Mutating a minibinder against a DUF1918 protein

We begin with a helical minibinder of 80 residues, which sat with its third helix laid across the target, a DUF1918 domain-containing protein from Actinomycetes.

The starting design: MKKLTKKQIQEILDELGELIAEAFPDWPEAQEQYEKLKKKEPSALSLLDVIGRFIDRAKSNGLDASNFFKLFKKLKRLAQ

The target: MRRFVLERTVDHSGVSGTGTVVDGVEFSNGQVVMQWRGPYPSVVIWPDLDMAMTVHGHGDDTRVRWLDPK

Computed backbone of the complex, before any changes:
Amino acid sequence: MRRFVLERTVDHSGVSGTGTVVDGVEFSNGQVVMQWRGPYPSVVIWPDLDMAMTVHGHGDDTRVRWLDPK
Amino acid sequence: MKKLTKKQIQEILDELGELIAEAFPDWPEAQEQYEKLKKKEPSALSLLDVIGRFIDRAKSNGLDASNFFKLFKKLKRLAQ
Repeated sequence: MRRFVLERTVDHSGVSGTGTVVDGVEFSNGQVVMQWRGPYPSVVIWPDLDMAMTVHGHGDDTRVRWLDPK
Repeated sequence: MKKLTKKQIQEILDELGELIAEAFPDWPEAQEQYEKLKKKEPSALSLLDVIGRFIDRAKSNGLDASNFFKLFKKLKRLAQ
């Protein structure tokens, strides 16, 4: 199990913010749980981080920072 | 990223509003977020972020996110 955060350089909508916008955990099977920070919080499960990033990556505007080693 | 016309933006906004009303009929926070978005004359990037957040919100609530995902893909194709 590995903790991560999503970091953004630009807030395109005014909804998601900049800096650390998501706290996340990746499980050994690749499943991830993500908690959105800010005024519209939610907790969501994605099958893997790559799928989550197809929606939330926004090119290079969102980056993954791992808090735990492989 | 390609700039969309006002007509294209309005079409995406109208579709999003319908999906939110269907998925979250008794959730005033969702409607508030949508109304704030409408007032800002949003760009394609702004819309992609908000629709993406509604994908997550639908999933978080055990709802079918597929129509939000279809709208996300439609907008992404229009803006490429």

All structures and binding effects here are model predictions, and experiments might tell a different story.

At one end of helix 3, the binder's L45, S46 and D49 met the target loop running from D11 to S16, and D49 also formed a salt bridge with target R8. In the middle, binder R53 reached target S16, W36 and Y40, while binder D56 hydrogen-bonded to target W36, W46 and H56. At the far end, binder K59 and S60 lay along the target strand that carries V43 to W46. On the flanks, helix 2 touched target V15 and Y40, and helix 4 set F69 and F72 against target V55.

Each round mutated the best design so far, which we will call the reference. At first, that was the starting design.

1. The first round tried R53D, which ranked worse than the reference. The arginine had rested against target W36 and hydrogen-bonded to target S16 and the backbone of Y40. The short aspartate gave these up for a salt bridge with target R8, and the binder's D49 lost its hydrogen bonds to target S13 and S16. The new charge pair apparently could not replace that network.

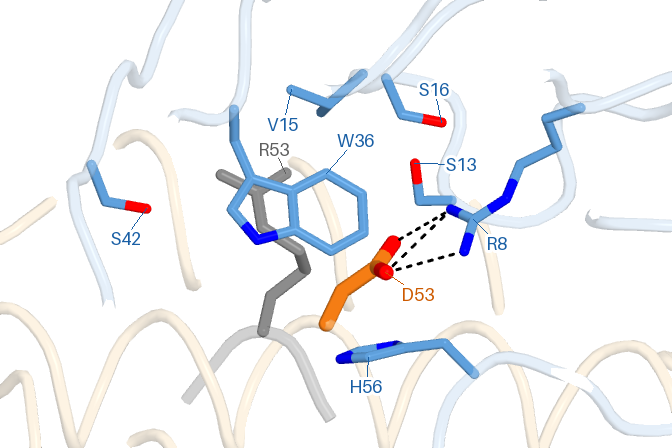
R53D beside target R8, S13, S16 and W36, with the old side chain in gray, the new one in orange and target residues in blue. In every panel, a dashed line is a polar contact in that particular model; the description keeps to bonds found in a majority of the models.

2. R53W, at the same position, scored below the reference. Tryptophan lay against target V15 and Y40, a reasonable setting for an aromatic ring, but it reproduced none of the arginine's hydrogen bonds. Bulk and nonpolar surface seemed a poor substitute for a polar tip, and R53 stayed.

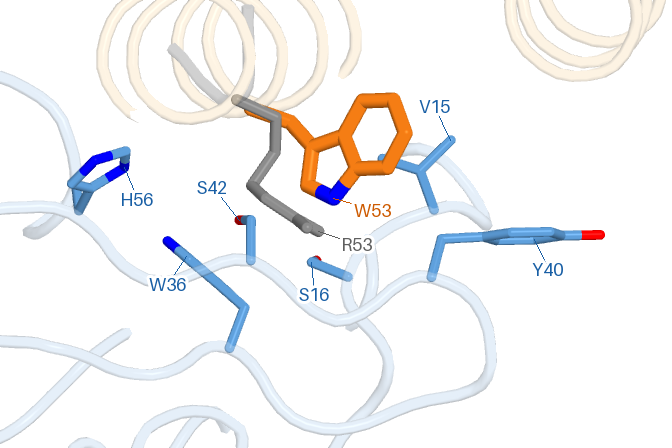
R53W with target V15, S16, W36 and Y40.

3. Next came S46N/G52M, which fell far behind in the prediction. Both positions lay in helix 3, where S46 had hydrogen-bonded to the backbone of target H12 and G52 had just grazed target V55 and H56. The variant could not be placed reliably on the target. Methionine may have needed room that was not there, though this round could not separate the two mutations.

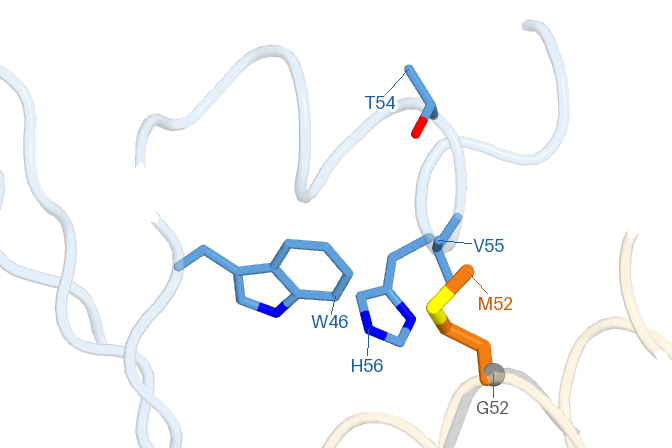
G52M laid onto the reference pose, near target W46, T54, V55 and H56.

4. With D49L, predicted binding was weaker. The aspartate had paired with target R8 and hydrogen-bonded to target S13 and S16, although it sat near the like charge of target D11. Leucine removed that repulsion but merely leaned on R8, and binder R53 also lost its bond to S16. The polar contacts were probably worth more than the repulsion cost.

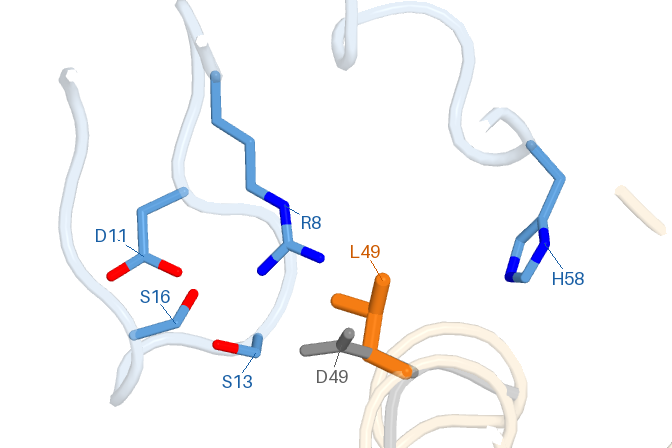
D49L among target R8, D11, S13 and S16.

5. The pair K59Q/F69P underperformed in silico. Glutamine kept the lysine's hydrogen bond to the backbone of target I45 but no longer lay against target V44 and W46. In helix 4, proline gave up the phenylalanine's contact with target V55, and proline also tends to disrupt helices. Either mutation, or both, could have been responsible.

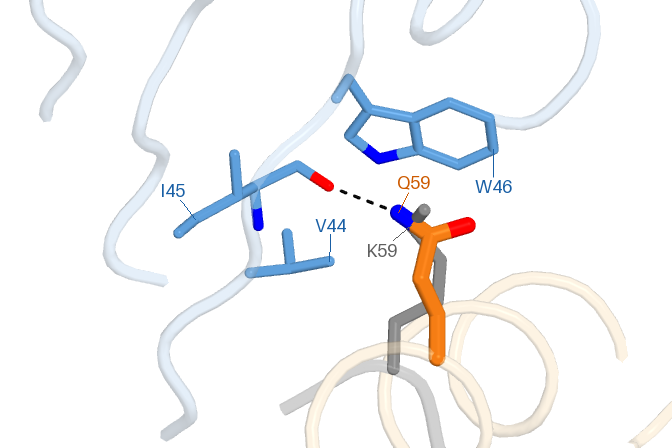
K59Q beside target V44, I45 and W46.

6. The pair L45E/K59M outperformed the starting design in silico. Glutamate kept the leucine's contact with target H12 and added a hydrogen bond to target H58, despite approaching the negative charge of target D61. Methionine lost the backbone bond to target I45 but still covered target V44 and W46, a nonpolar patch that should suit an uncharged chain. Neither mutation was tested alone, so the credit belonged to the pair, and both were carried into the new reference.

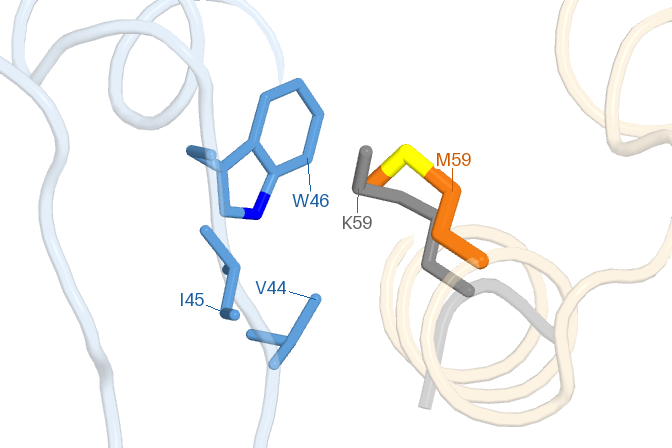
K59M beside target V44, I45 and W46.

7. On that background, E45K/R57E ranked far worse. This round reversed two charges in helix 3. E45 had engaged target H12 and H58, whereas R57 had only brushed target V15 and Y40. We might have expected a lysine to welcome the nearby target D61, but no dependable pose emerged, so there were no new contacts to explain the drop or assign it to one mutation.

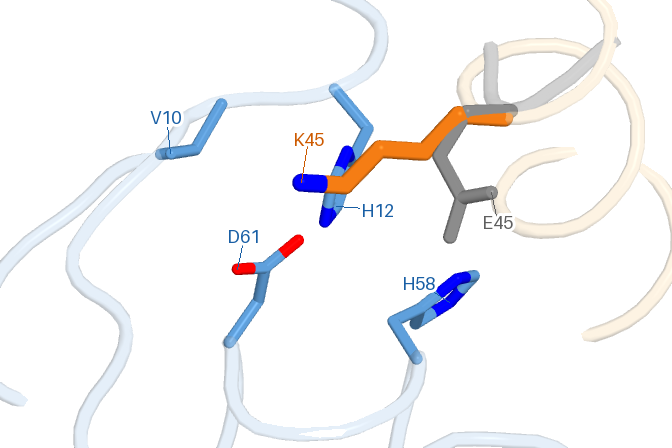
E45K laid onto the reference pose, with target V10, H12, H58 and D61.

8. Q33M, in helix 2, scored far above the reference. There the glutamine had been touching target V15, and methionine spanned both V15 and Y40. Its neighbours joined in, with binder E32 hydrogen-bonding to target Y40 and binder V50 meeting target V15. A flexible nonpolar side chain plausibly fitted between the valine and the aromatic ring better than an amide had. The reference now carried Q33M/L45E/K59M.

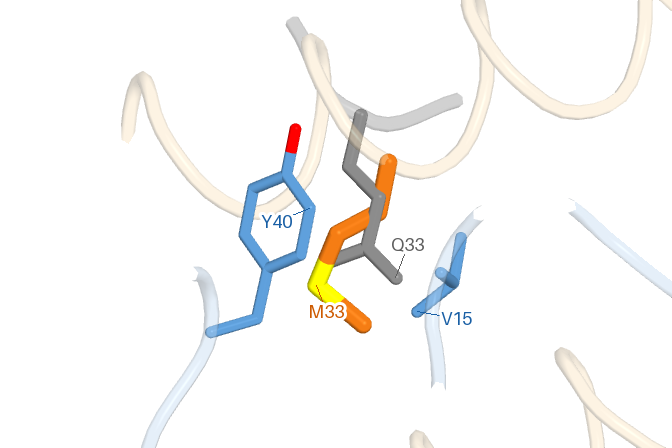
Q33M with target V15 and Y40.

9. Back in helix 3, D56S made predicted binding far weaker. The aspartate had hydrogen-bonded to target W36, W46 and H56, whose ring NH groups are natural partners for a carboxylate. Serine still bonded to W46 and H56 but lost W36, and binder R57 let go of the target backbone at Y40 and P41. A small neutral hydroxyl apparently could not hold this cluster as the charged group had.

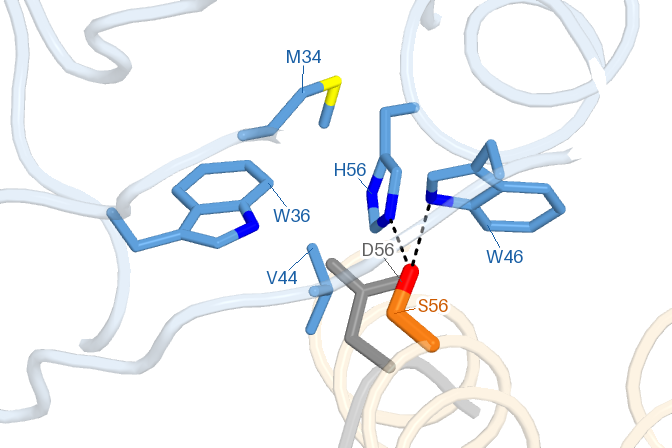
D56S among target M34, W36, V44, W46 and H56.

10. G52N came out far behind in the prediction. Glycine had made only glancing contact with target V55 and H56, and with asparagine the complex had no trustworthy arrangement. This time position 52 had changed alone. Taken with round 3, the result suggested that the helix passed too close to the target here to accept a larger residue, whether polar or nonpolar.

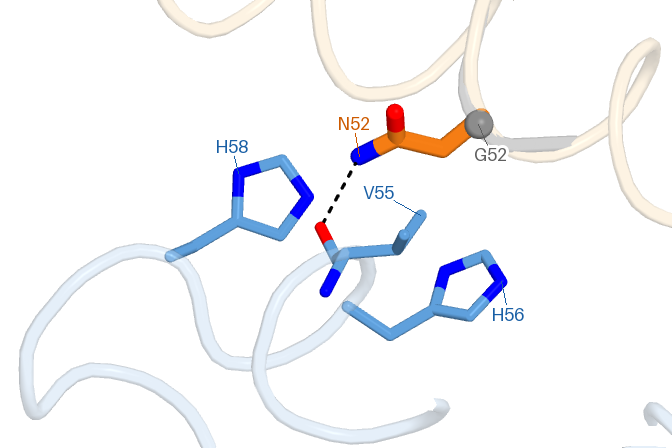
G52N near target V55, H56 and H58.

11. The next round combined M59Q/S60E and scored far below the reference. M59 had covered target V44 and W46, and S60 had hydrogen-bonded to the backbone of target V43. The binder now adopted a different pose, with both new side chains against target W36 and Q59 bonding to target W36, H56 and S42. Losing the nonpolar cover, crowding the strand with glutamate, or both may have displaced it.

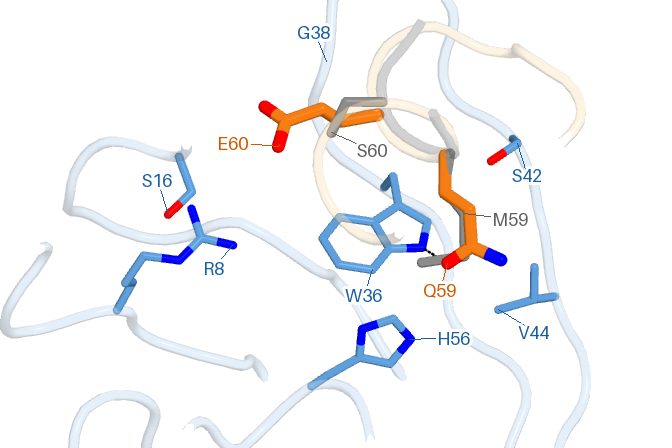
M59Q/S60E with the old binder laid onto the new pose, near target W36, S42, V44 and H56.

12. L37Q, in helix 2, ranked about level with the reference. Leucine had scarcely reached target S13, while glutamine settled against it and hydrogen-bonded to its backbone. Other contacts appeared too, but binder V50 parted from target V15, and binder I55 from target V55. Gains and losses may have cancelled, and the mutation was not kept.

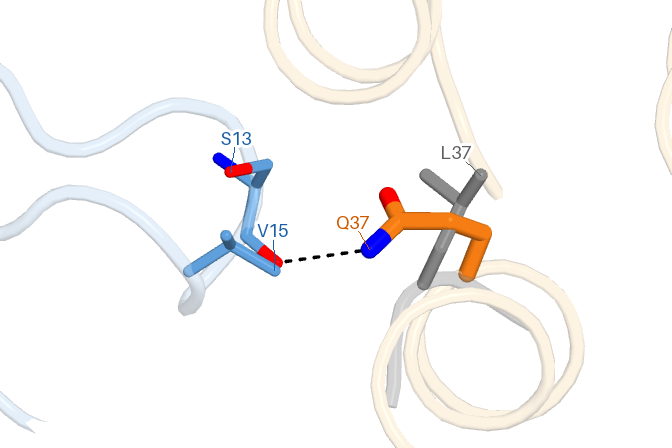
L37Q beside target S13 and V15.

13. In helix 4, F72M underperformed in silico. Methionine touched target V55 just as phenylalanine had. Elsewhere, binder K76 gained a bond to the backbone of target T54, while binder I55 lost target V55 and binder R57 lost target S42. These mixed shifts did not clearly explain the decline.

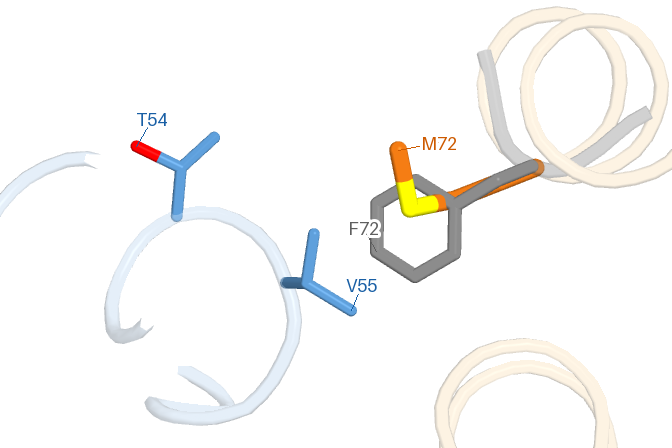
F72M beside target T54 and V55.

14. Then came R53K, which ranked far worse. Lysine kept the positive charge and lay against target V15 and W36, but the hydrogen bonds to target S16 and the Y40 backbone disappeared. Binder D56 also lost its bond to target W46. Aspartate, tryptophan and lysine had now all dropped the same links, which pointed to arginine's branched guanidinium group, able to donate hydrogen bonds in several directions, as the feature that mattered.

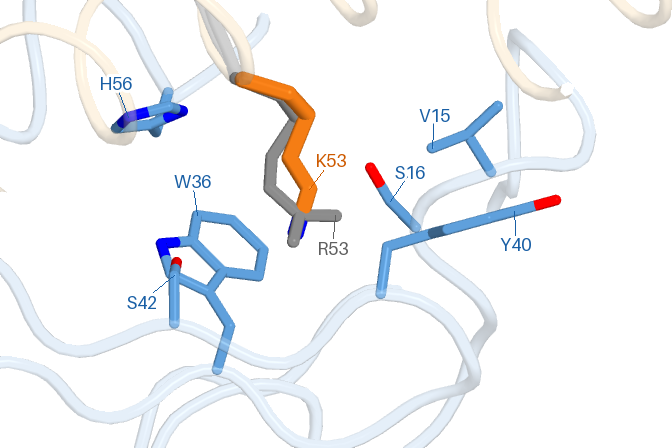
R53K with target V15, S16, W36 and Y40.

15. W27D, in a binder loop, came out ahead in the prediction and joined the reference. Neither residue made lasting contact with the target. Elsewhere, binder K40 gained a bond to the backbone of target D11, and binder R53 and D56 settled against target V15 and W46 respectively, while binder R57 lost its hold on target Y40, P41 and S42. The benefit was presumably indirect, perhaps through the loop's shape, but the contacts did not establish a cause.

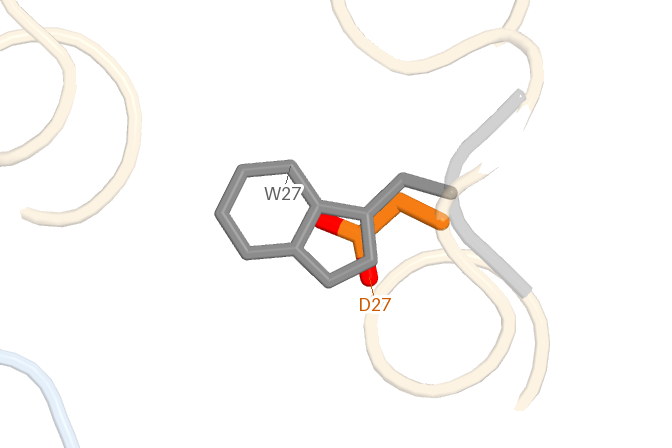
W27D in its binder loop, with no target residue near enough to be drawn.

16. With F72V, predicted binding was essentially unchanged, and the reference kept F72. The shorter valine no longer reached target V55, while binder K36 gained contact with target V15, and binder E45 and L48 with target H58. Methionine had kept the V55 contact and ranked worse, albeit on an earlier reference, so that contact alone did not account for the results here.

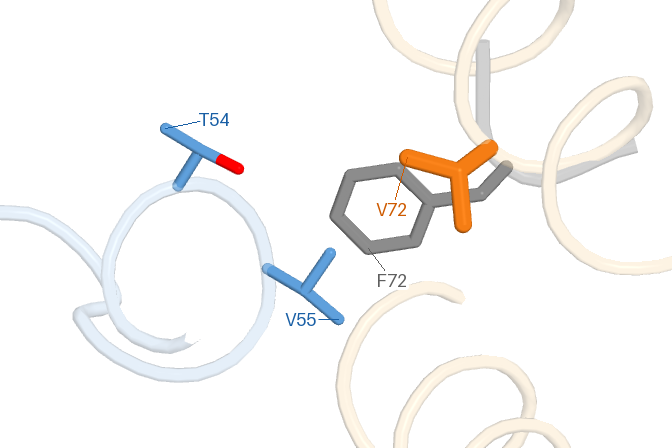
F72V beside target T54 and V55.

The best design was therefore the one from round 15, carrying W27D/Q33M/L45E/K59M. It ranked far better than the start, and its interface was predicted with confidence.

Its sequence: MKKLTKKQIQEILDELGELIAEAFPDDPEAQEMYEKLKKKEPSAESLLDVIGRFIDRAMSNGLDASNFFKLFKKLKRLAQ

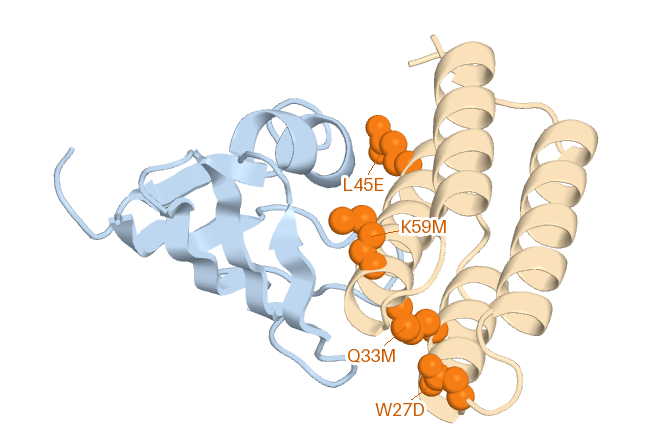
The whole final complex, with the target in pale blue, the binder in pale orange and the side chains of W27D/Q33M/L45E/K59M as orange spheres.

So what did this target want from a binder? The predictions favored a helix with a precise polar centre: an aspartate at 49 for target R8, S13 and S16, an arginine at 53 linking target S16 to the Y40 backbone, and an aspartate at 56 for target W36, W46 and H56. Among them sat a glycine at 52, which probably allowed the close approach.

Around that centre, the predictions favored nonpolar cover, most clearly a methionine at 33 against target V15 and Y40. A methionine at 59 over target V44 and W46 was favored jointly with a glutamate at 45 beside target H12. Away from the interface, aspartate was preferred to tryptophan at 27, while glutamine at 37 and valine at 72 were merely tolerated.

The predictions argued against enlarging binder G52 and against the replacements tried for D49, R53 and D56, even one as mild as arginine to lysine. They also disfavored E45K/R57E, K59Q/F69P and M59Q/S60E, though each of those could be judged only as a pair.